Nanobody substitutions against the molybdopterin synthase sulfur carrier subunit

Target, molybdopterin synthase sulfur carrier subunit: MKLTIKYFASIREQLERDEETVEIDARELTVDALRSTLAARDARSADALRMDRPVRAAVNLEMVTGEFVVREDSEVAFFPPVTGG

Starting nanobody binder (VHH), numbered sequentially along the chain: QVQLVESGGGMVQPGGSLRLSCAASGFTFSDYHMSWVRRAPGKGPEWVSYIIDDGSVKLYADSVKGRFTISRDNAKNTLYLQMNSLKPEDTALYYCARQSLYTHEYDYWGQGTQVTVSS

The two are predicted to dock like this:
């Protein structure tokens, strides 16, 4: 399946990338699985998407949890939680 | 004690095929996502392919997409890489690597198995 991944704020800065298209050999996967999958590619991605760090996700502009199932042609955004709250 | 042992490497002509295996022991293999990583002469480590713990999600580097297939057999604690249409640039030492559940970094590696593609 093909996904569009968007990265915001400190995640974008750390990855030096604001978006990418990835082709994943799967019918579907959870947001948590997607983080692990993207992290597999290199150390920078692994650090930015660590499961023990607070990372928020949205799928097609709706906030989701890590258990949300992502499907073909979805847009997934990763961003840090809002600071200062 | 965690062990990963790669096998199946060898010499092959361009266009040929090889199947790599990685035998895992000392941990619950089915709980971990796994990757193949390779190291060619004069280059640093290059990630090749990844498979999720239950085998339902796979990812490939662009350089191998369509030619390599990752798979796993959790009943046999074994990871596989089927390599078809091999090219000289695939020449490298191939490692089986376990992804850490927390950091996503690779915390255990095998000794590697050598793949050499030349005429």
């Amino acid at each position: 399946m093909k996904l569009t991944i968007k990265y915001f704020a400190s995640i974008r800065e750390q990855l030096e990338r604001d978006e990418e298209t990835v082709e994943i050999d799967a019918r579907e996967l959870t947001v948590d699985a997607l983080r692990s999958t993207l992290a597999a590619r290199d150390a920078r991605s692994a650090d930015a998407l660590r499961m023990d760090r607070p990372v928020r996700a949205a799928v097609n502009l709706e906030m989701v949890t890590g258990e949300f199932v992502v499907r073909e042609d979805s847009e997934v955004a990763f961003f840090p939680p809002v600071t200062g709250g | 004690q965690v062990q990963l042992v790669e096998s199946g490497g060898g010499m092959v002509q361009p266009g040929g095929s090889l199947r790599l295996s990685c035998a895992a022991s000392g941990f619950t293999f089915s709980d971990y996502h796994m990757s193949w990583v390779r190291r060619a002469p004069g280059k640093g480590p290059e990630w090749v392919s990844y498979i999720i713990d239950d085998g339902s999600v796979k990812l490939y580097a662009d350089s191998v997409k369509g030619r390599f297939t990752i798979s796993r057999d959790n009943a046999k604690n074994t990871l596989y890489l089927q390599m078809n249409s091999l090219k000289p640039e695939d020449t490298a030492l191939y490692y089986c690597a376990r992804q850490s559940l927390y950091t996503h970094e690779y915390d255990y590696w095998g000794q590697g198995t050598q793949v050499t593609v030349s005429s």

All structures and binding outcomes here were predicted by computer, and none was measured.

Design 1. H104P, in the binder's CDR3, made the modelled interaction far weaker than that of the starting design, the first incumbent. H104 had hydrogen-bonded to target S36 and rested against S36, A39, A46, R50 and M51. With proline, the binder could not be placed reliably. Proline lacks both the projecting ring and its hydrogen-bonding nitrogens, and it may also have distorted the loop. The substitution was dropped.

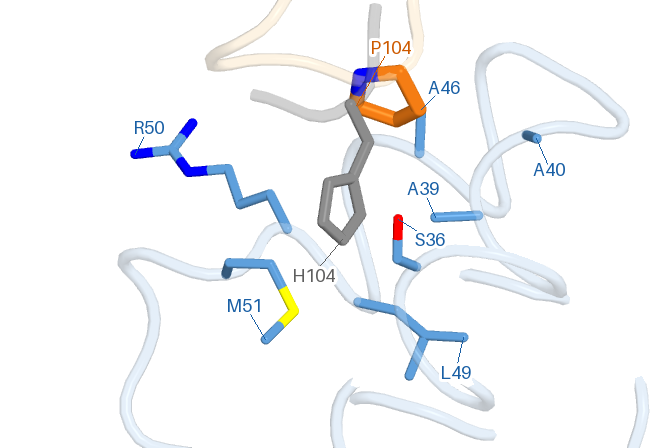
H104P near target S36, A39, A46, R50 and M51, with the old side chain in gray, the new one in orange and target residues in blue. Only one of the repeated predictions is pictured each time, with dashes for its possible hydrogen bonds; the text counts only contacts that most of the models share.

Design 2. With Y50S in CDR2, the modelled interaction weakened sharply. The tyrosine had lain across S36, T37 and A40 of a target helix and hydrogen-bonded to T37. The serine variant had no dependable pose. Serine keeps a hydroxyl, but was probably too short to cover that helical surface.

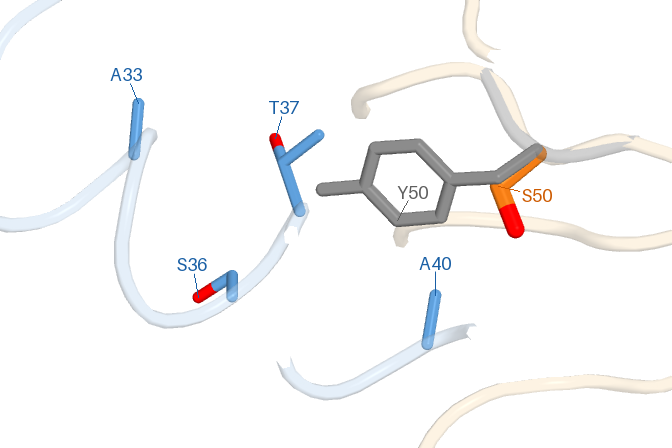
Y50S laid onto the earlier pose, with target A33, S36, T37 and A40.

Design 3. Q99Y, in CDR3, gave a much weaker modelled interaction. The glutamine's hydrogen bond to the backbone of target S36 gave way to a tyrosine contact with target A40. Binder V57 gained contact with target T37, but binder H104 lost its hydrogen bond to target S36 and its packing against S36 and A39. The bulky ring may have displaced the histidine.

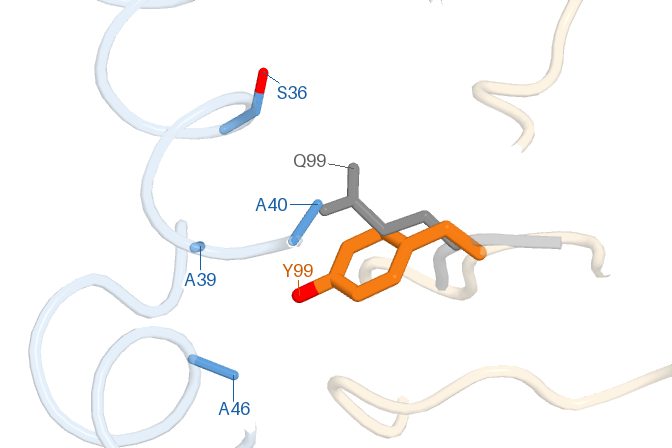
Q99Y beside target S36, A39, A40 and A46.

Design 4. The CDR2 substitution L59E greatly weakened the modelled interaction. Leucine had sat against target I24, T37 and R41, where a strand runs beside the helix. Glutamate might in principle pair with that arginine, but no reliable complex emerged, perhaps because burying a charge beside the isoleucine cost too much.

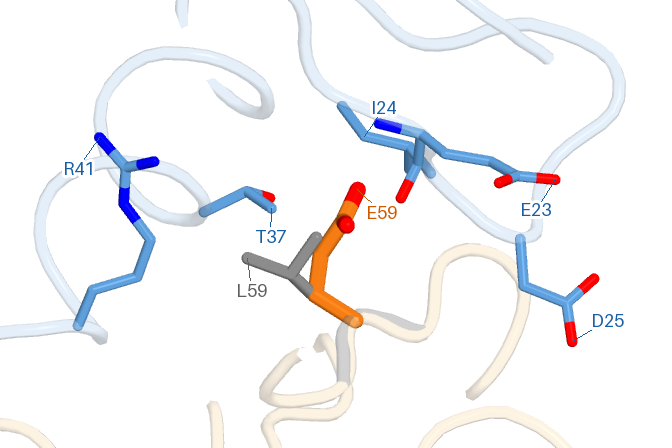
L59E laid onto the earlier pose, with target E23, I24, D25, T37 and R41.

Design 5. After K58N in CDR2, the modelled interaction was weaker. Asparagine kept the backbone-to-backbone hydrogen bond and packing with target D25 and added another hydrogen bond to it, while binder I52 lost contact with target A33. The extra bond may not have made up for removing a positive charge beside an acidic stretch of the target.

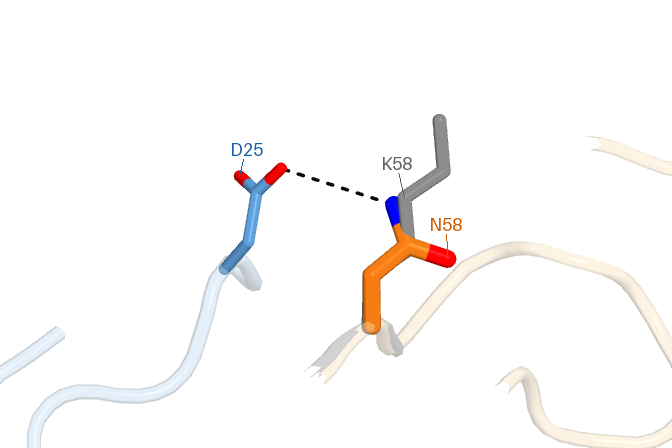
K58N next to target D25.

Design 6. Q99N in CDR3 left the modelled interaction far weaker. Asparagine carries the same amide as glutamine on a chain one carbon shorter, so it may have fallen short of the target S36 backbone, although the pose was too uncertain to show this. Together with Q99Y, the result suggested that both reach and shape mattered here.

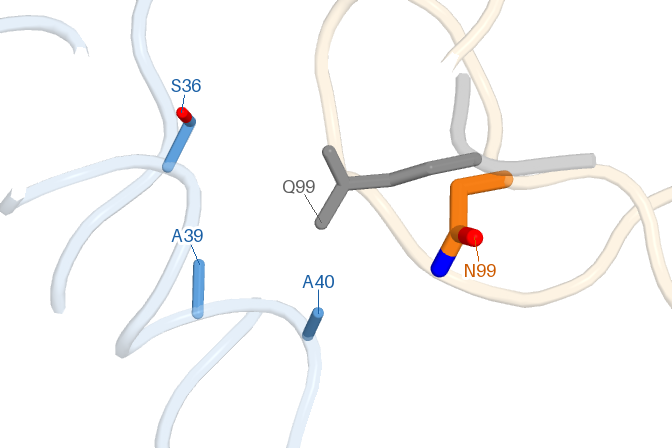
Q99N with target S36, A39 and A40.

Design 7. Y50E in CDR2 weakened the modelled interaction by a wide margin. No trustworthy placement was found. Glutamate is longer than serine, but its flexible, charged side chain was probably no better a replacement for a flat ring over target S36, T37 and A40.

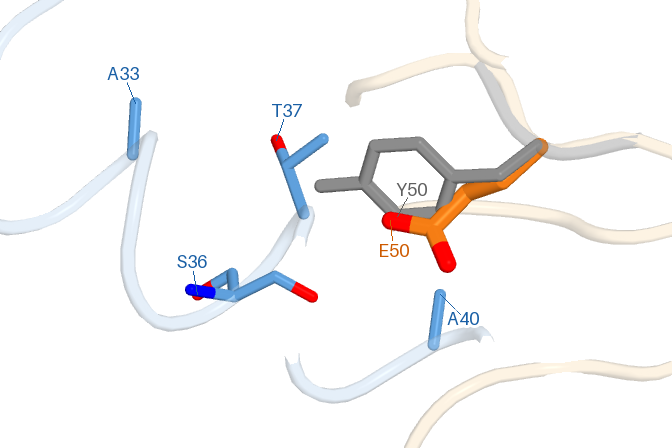
Y50E superimposed on the earlier pose, beside target A33, S36, T37 and A40.

Design 8. H33Y, in the binder's CDR1, produced a weaker modelled interaction. Histidine had only grazed target S36, whereas tyrosine packed against it, and binder Y50 gained a hydrogen bond to that serine's backbone. However, binder I52 lost target A33 and binder H104 lost target A46, which may have outweighed the gains. The starting design remained the incumbent.

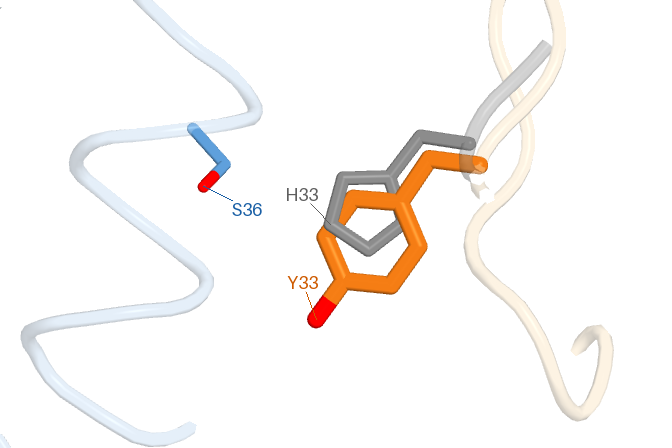
Binder H33Y beside target S36.

Design 9. With L59F in CDR2, the modelled interaction became stronger. Phenylalanine kept leucine's contacts with target I24, T37 and R41 and extended along the strand to V22 and E23. Binder Y50 gained a hydrogen bond to the target S36 backbone, while binder I52 lost contact with target A33. The larger nonpolar ring probably filled the space between strand and helix more completely. This design became the incumbent, and L59F was carried forward.

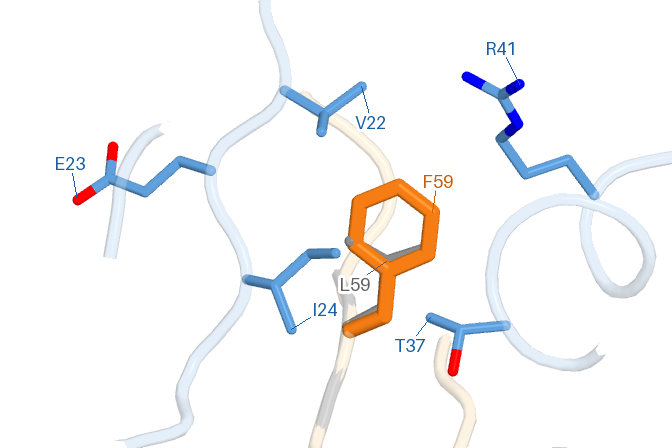
L59F among target V22, E23, I24, T37 and R41.

Design 10. F59Y made the modelled interaction far weaker than the new incumbent's. The only addition was a hydroxyl on the ring that had bridged the target's strand and helix, yet the binder no longer had a credible pose. The hydroxyl may have been crowded or buried without a partner, but there were no reliable contacts to settle this.

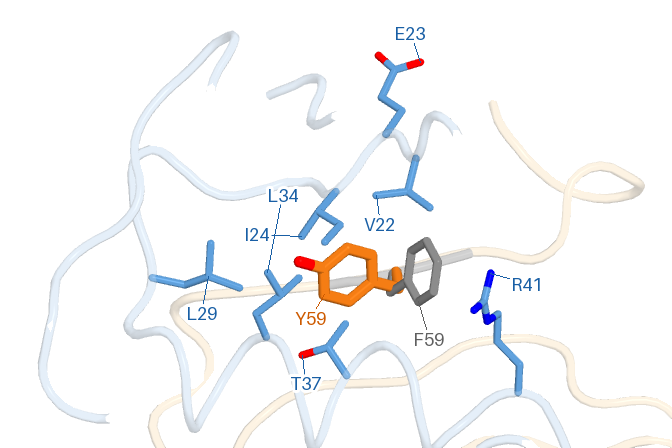
F59Y laid onto the earlier pose, with target residues including V22, I24, L29, L34, T37 and R41.

Design 11. T103W, in CDR3, sharply weakened the modelled interaction. Threonine had only brushed target A46 and R50, and the tryptophan variant could not be positioned with any certainty. Losing such light contacts would hardly explain the result. The large indole may instead have clashed or reshaped the loop.

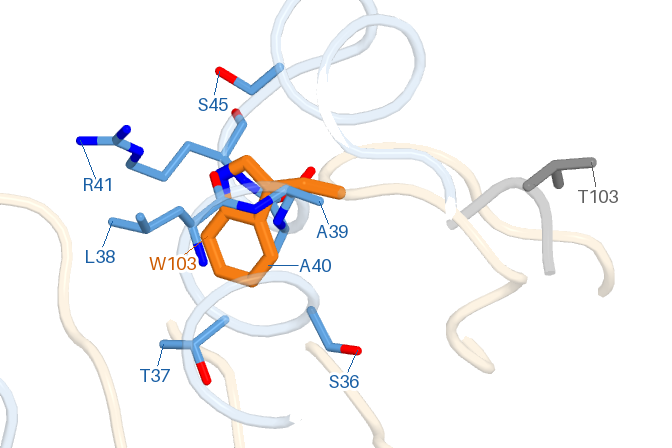
T103W laid onto the earlier pose, near target S36 through R41 and S45.

Design 12. H104P, now made on the incumbent carrying F59, again gave a far weaker modelled interaction. The histidine's hydrogen bond to target S36 and its surrounding packing gave way to an unresolved binding arrangement. Better packing in CDR2 apparently could not offset this disruption of CDR3.

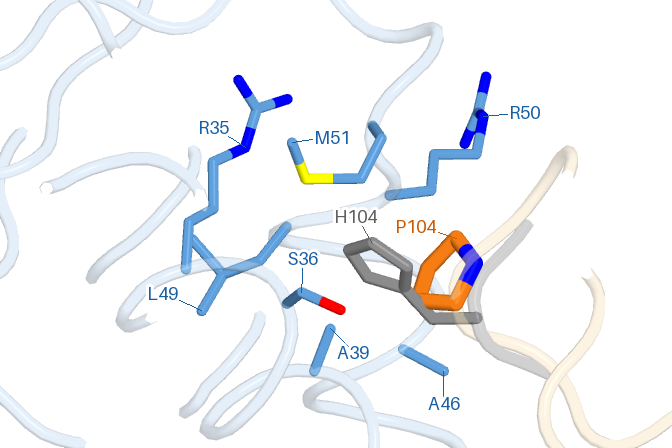
H104P with target R35, S36, A39, A46, L49, R50 and M51.

Design 13. Following S56I in CDR2, the modelled interaction was much weaker. Serine had lain at the fringe of the interface near target D25 and A26, and isoleucine made only glancing contact with those residues and I24. The contacts did not explain so large a change.

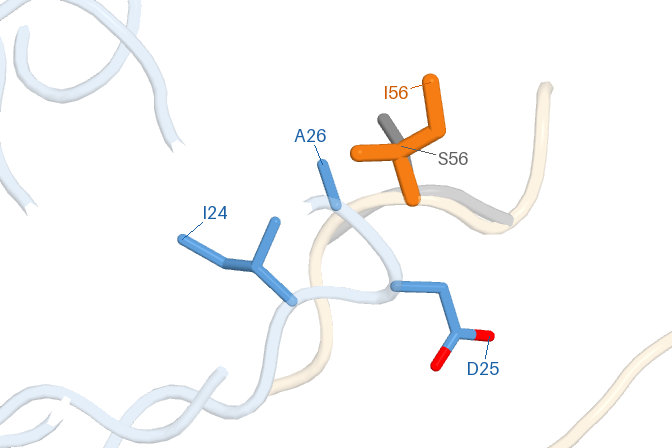
S56I near target I24, D25 and A26, with the old binder laid onto the new pose.

Design 14. The CDR2 substitution Y50N greatly weakened the modelled interaction. Tyrosine's hydrogen bond to the target S36 backbone and its packing along the helix were replaced by faint contact with target A40 and R41. Binder W47 and Y106 both lost target A40, and binder H104 lost its hydrogen bond to target S36. These wider losses suggested that the ring helped seat neighbouring binder residues too.

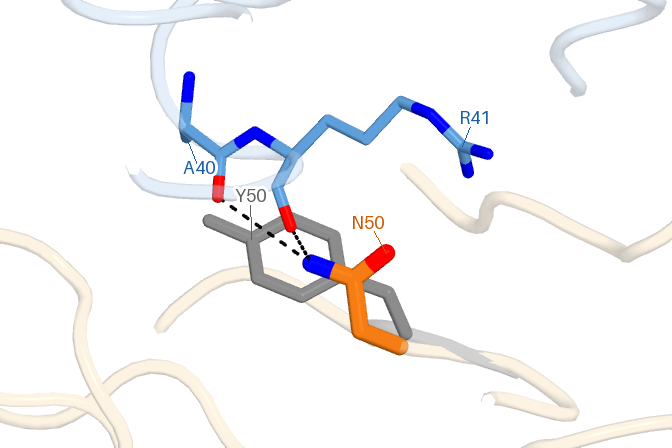
Y50N near target A40 and R41, with the old binder laid onto the new pose.

Design 15. S56L in CDR2 also left the modelled interaction far weaker. Leucine scarcely reached target A26 and lacked serine's marginal contact with D25, while binder H104 lost its packing against target R50. As with isoleucine, a bulky hydrophobic group gained no real packing, so this part of the loop may have needed a small or polar residue.

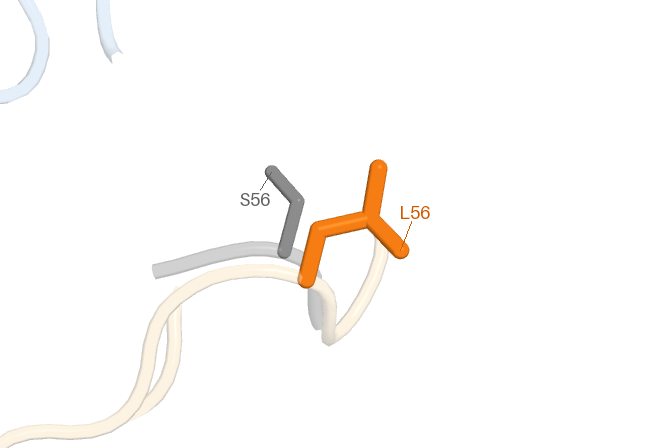
S56L, with no target residue close enough to be drawn.

Design 16. With F59Q in CDR2, the modelled interaction weakened steeply. The ring had touched target V22, E23, I24, T37 and R41, whereas glutamine yielded no convincing complex. Like the glutamate and tyrosine results, this pointed to a site that tolerated polar groups poorly.

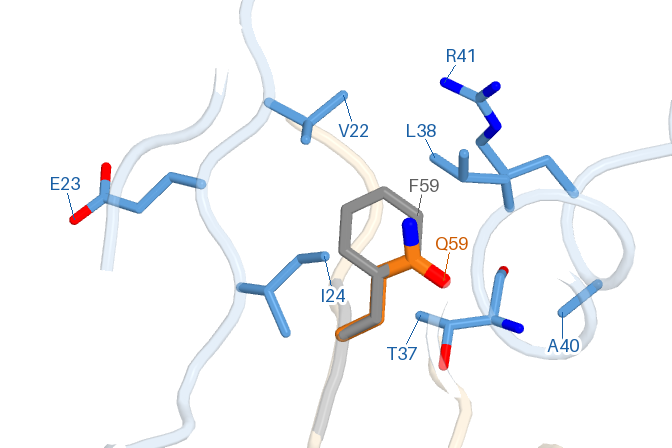
F59Q superimposed on the earlier pose, with target residues including V22, E23, I24, T37 and R41.

Design 17. H104F, in CDR3, strengthened the modelled interaction. Phenylalanine gave up the hydrogen bond to target S36, but kept the packing against S36, A39, A46, R50 and M51 and added R35 and L49. Binder Y50 also picked up a further hydrogen bond to target S36. A larger, less polar ring probably suited the alanine, leucine and methionine lining this site. The design became the incumbent, carrying L59F+H104F.

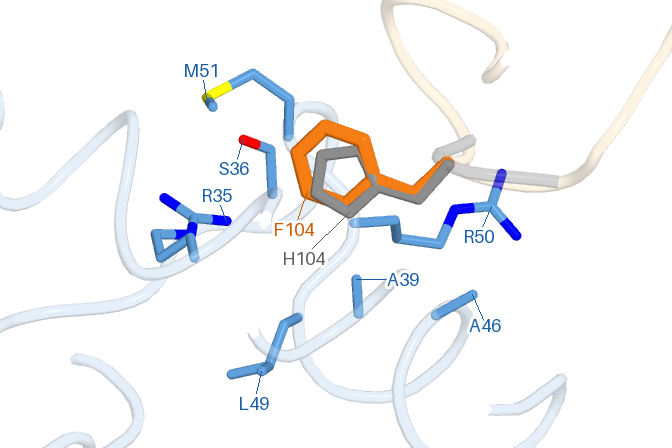
H104F among target R35, S36, A39, A46, L49, R50 and M51.

Design 18. F104I made the modelled interaction much weaker. Where phenylalanine had fitted between the target's helical residues and the R50 and M51 loop, isoleucine gave no well-defined pose. Hydrophobicity alone seemed insufficient, since histidine and phenylalanine share a flat aromatic ring that isoleucine and proline lack. F104 was retained.

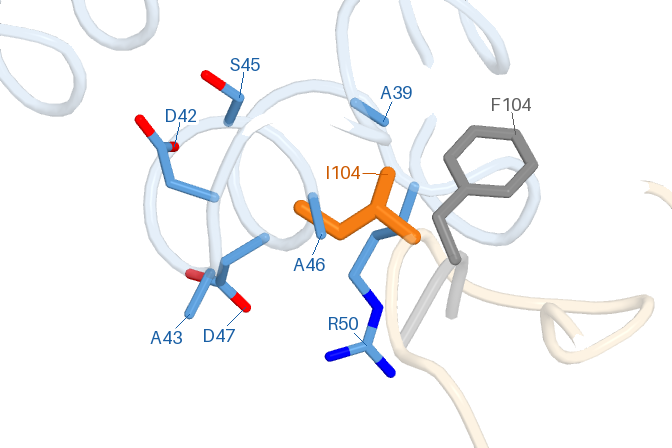
F104I laid onto the earlier pose, with target A39, D42, A43, S45, A46, D47 and R50.

The best design overall was L59F+H104F, with a confidently predicted interface and a modelled interaction far stronger than that of the starting nanobody.

Final sequence: QVQLVESGGGMVQPGGSLRLSCAASGFTFSDYHMSWVRRAPGKGPEWVSYIIDDGSVKFYADSVKGRFTISRDNAKNTLYLQMNSLKPEDTALYYCARQSLYTFEYDYWGQGTQVTVSS

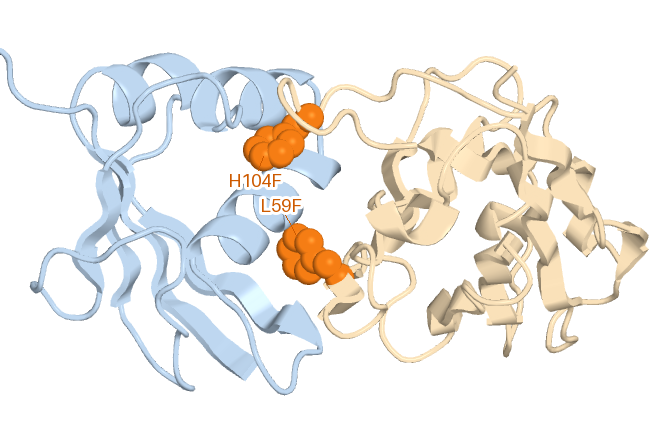
The whole final complex, with the target in pale blue, the binder in pale orange and the side chains of L59F+H104F as orange spheres.

Against this target, the predictions favored an interface carried by aromatic side chains at binder positions 50, 59 and 104. Y50 covered target S36, T37 and A40 and hydrogen-bonded to S36. Phenylalanine did best at binder position 59, between the target's V22 to I24 strand and its helix, and at position 104, against target A39, A46, L49 and M51. Both gains came from extending the nonpolar packing of a residue already in the interface.

Around these, the predictions favored keeping binder Q99 to reach the target S36 backbone, binder K58 beside target D25, and the binder's original H33, S56 and T103. Binder W47, V57, Y102 and Y106 also contacted the target but were never varied. The predictions disfavored polar or charged groups at 59, even a tyrosine hydroxyl, loss of the aromatic ring at 50 or 104, and added bulk at the lightly touching positions 33, 56 and 103. An extra hydrogen bond was no guarantee of stronger predicted binding.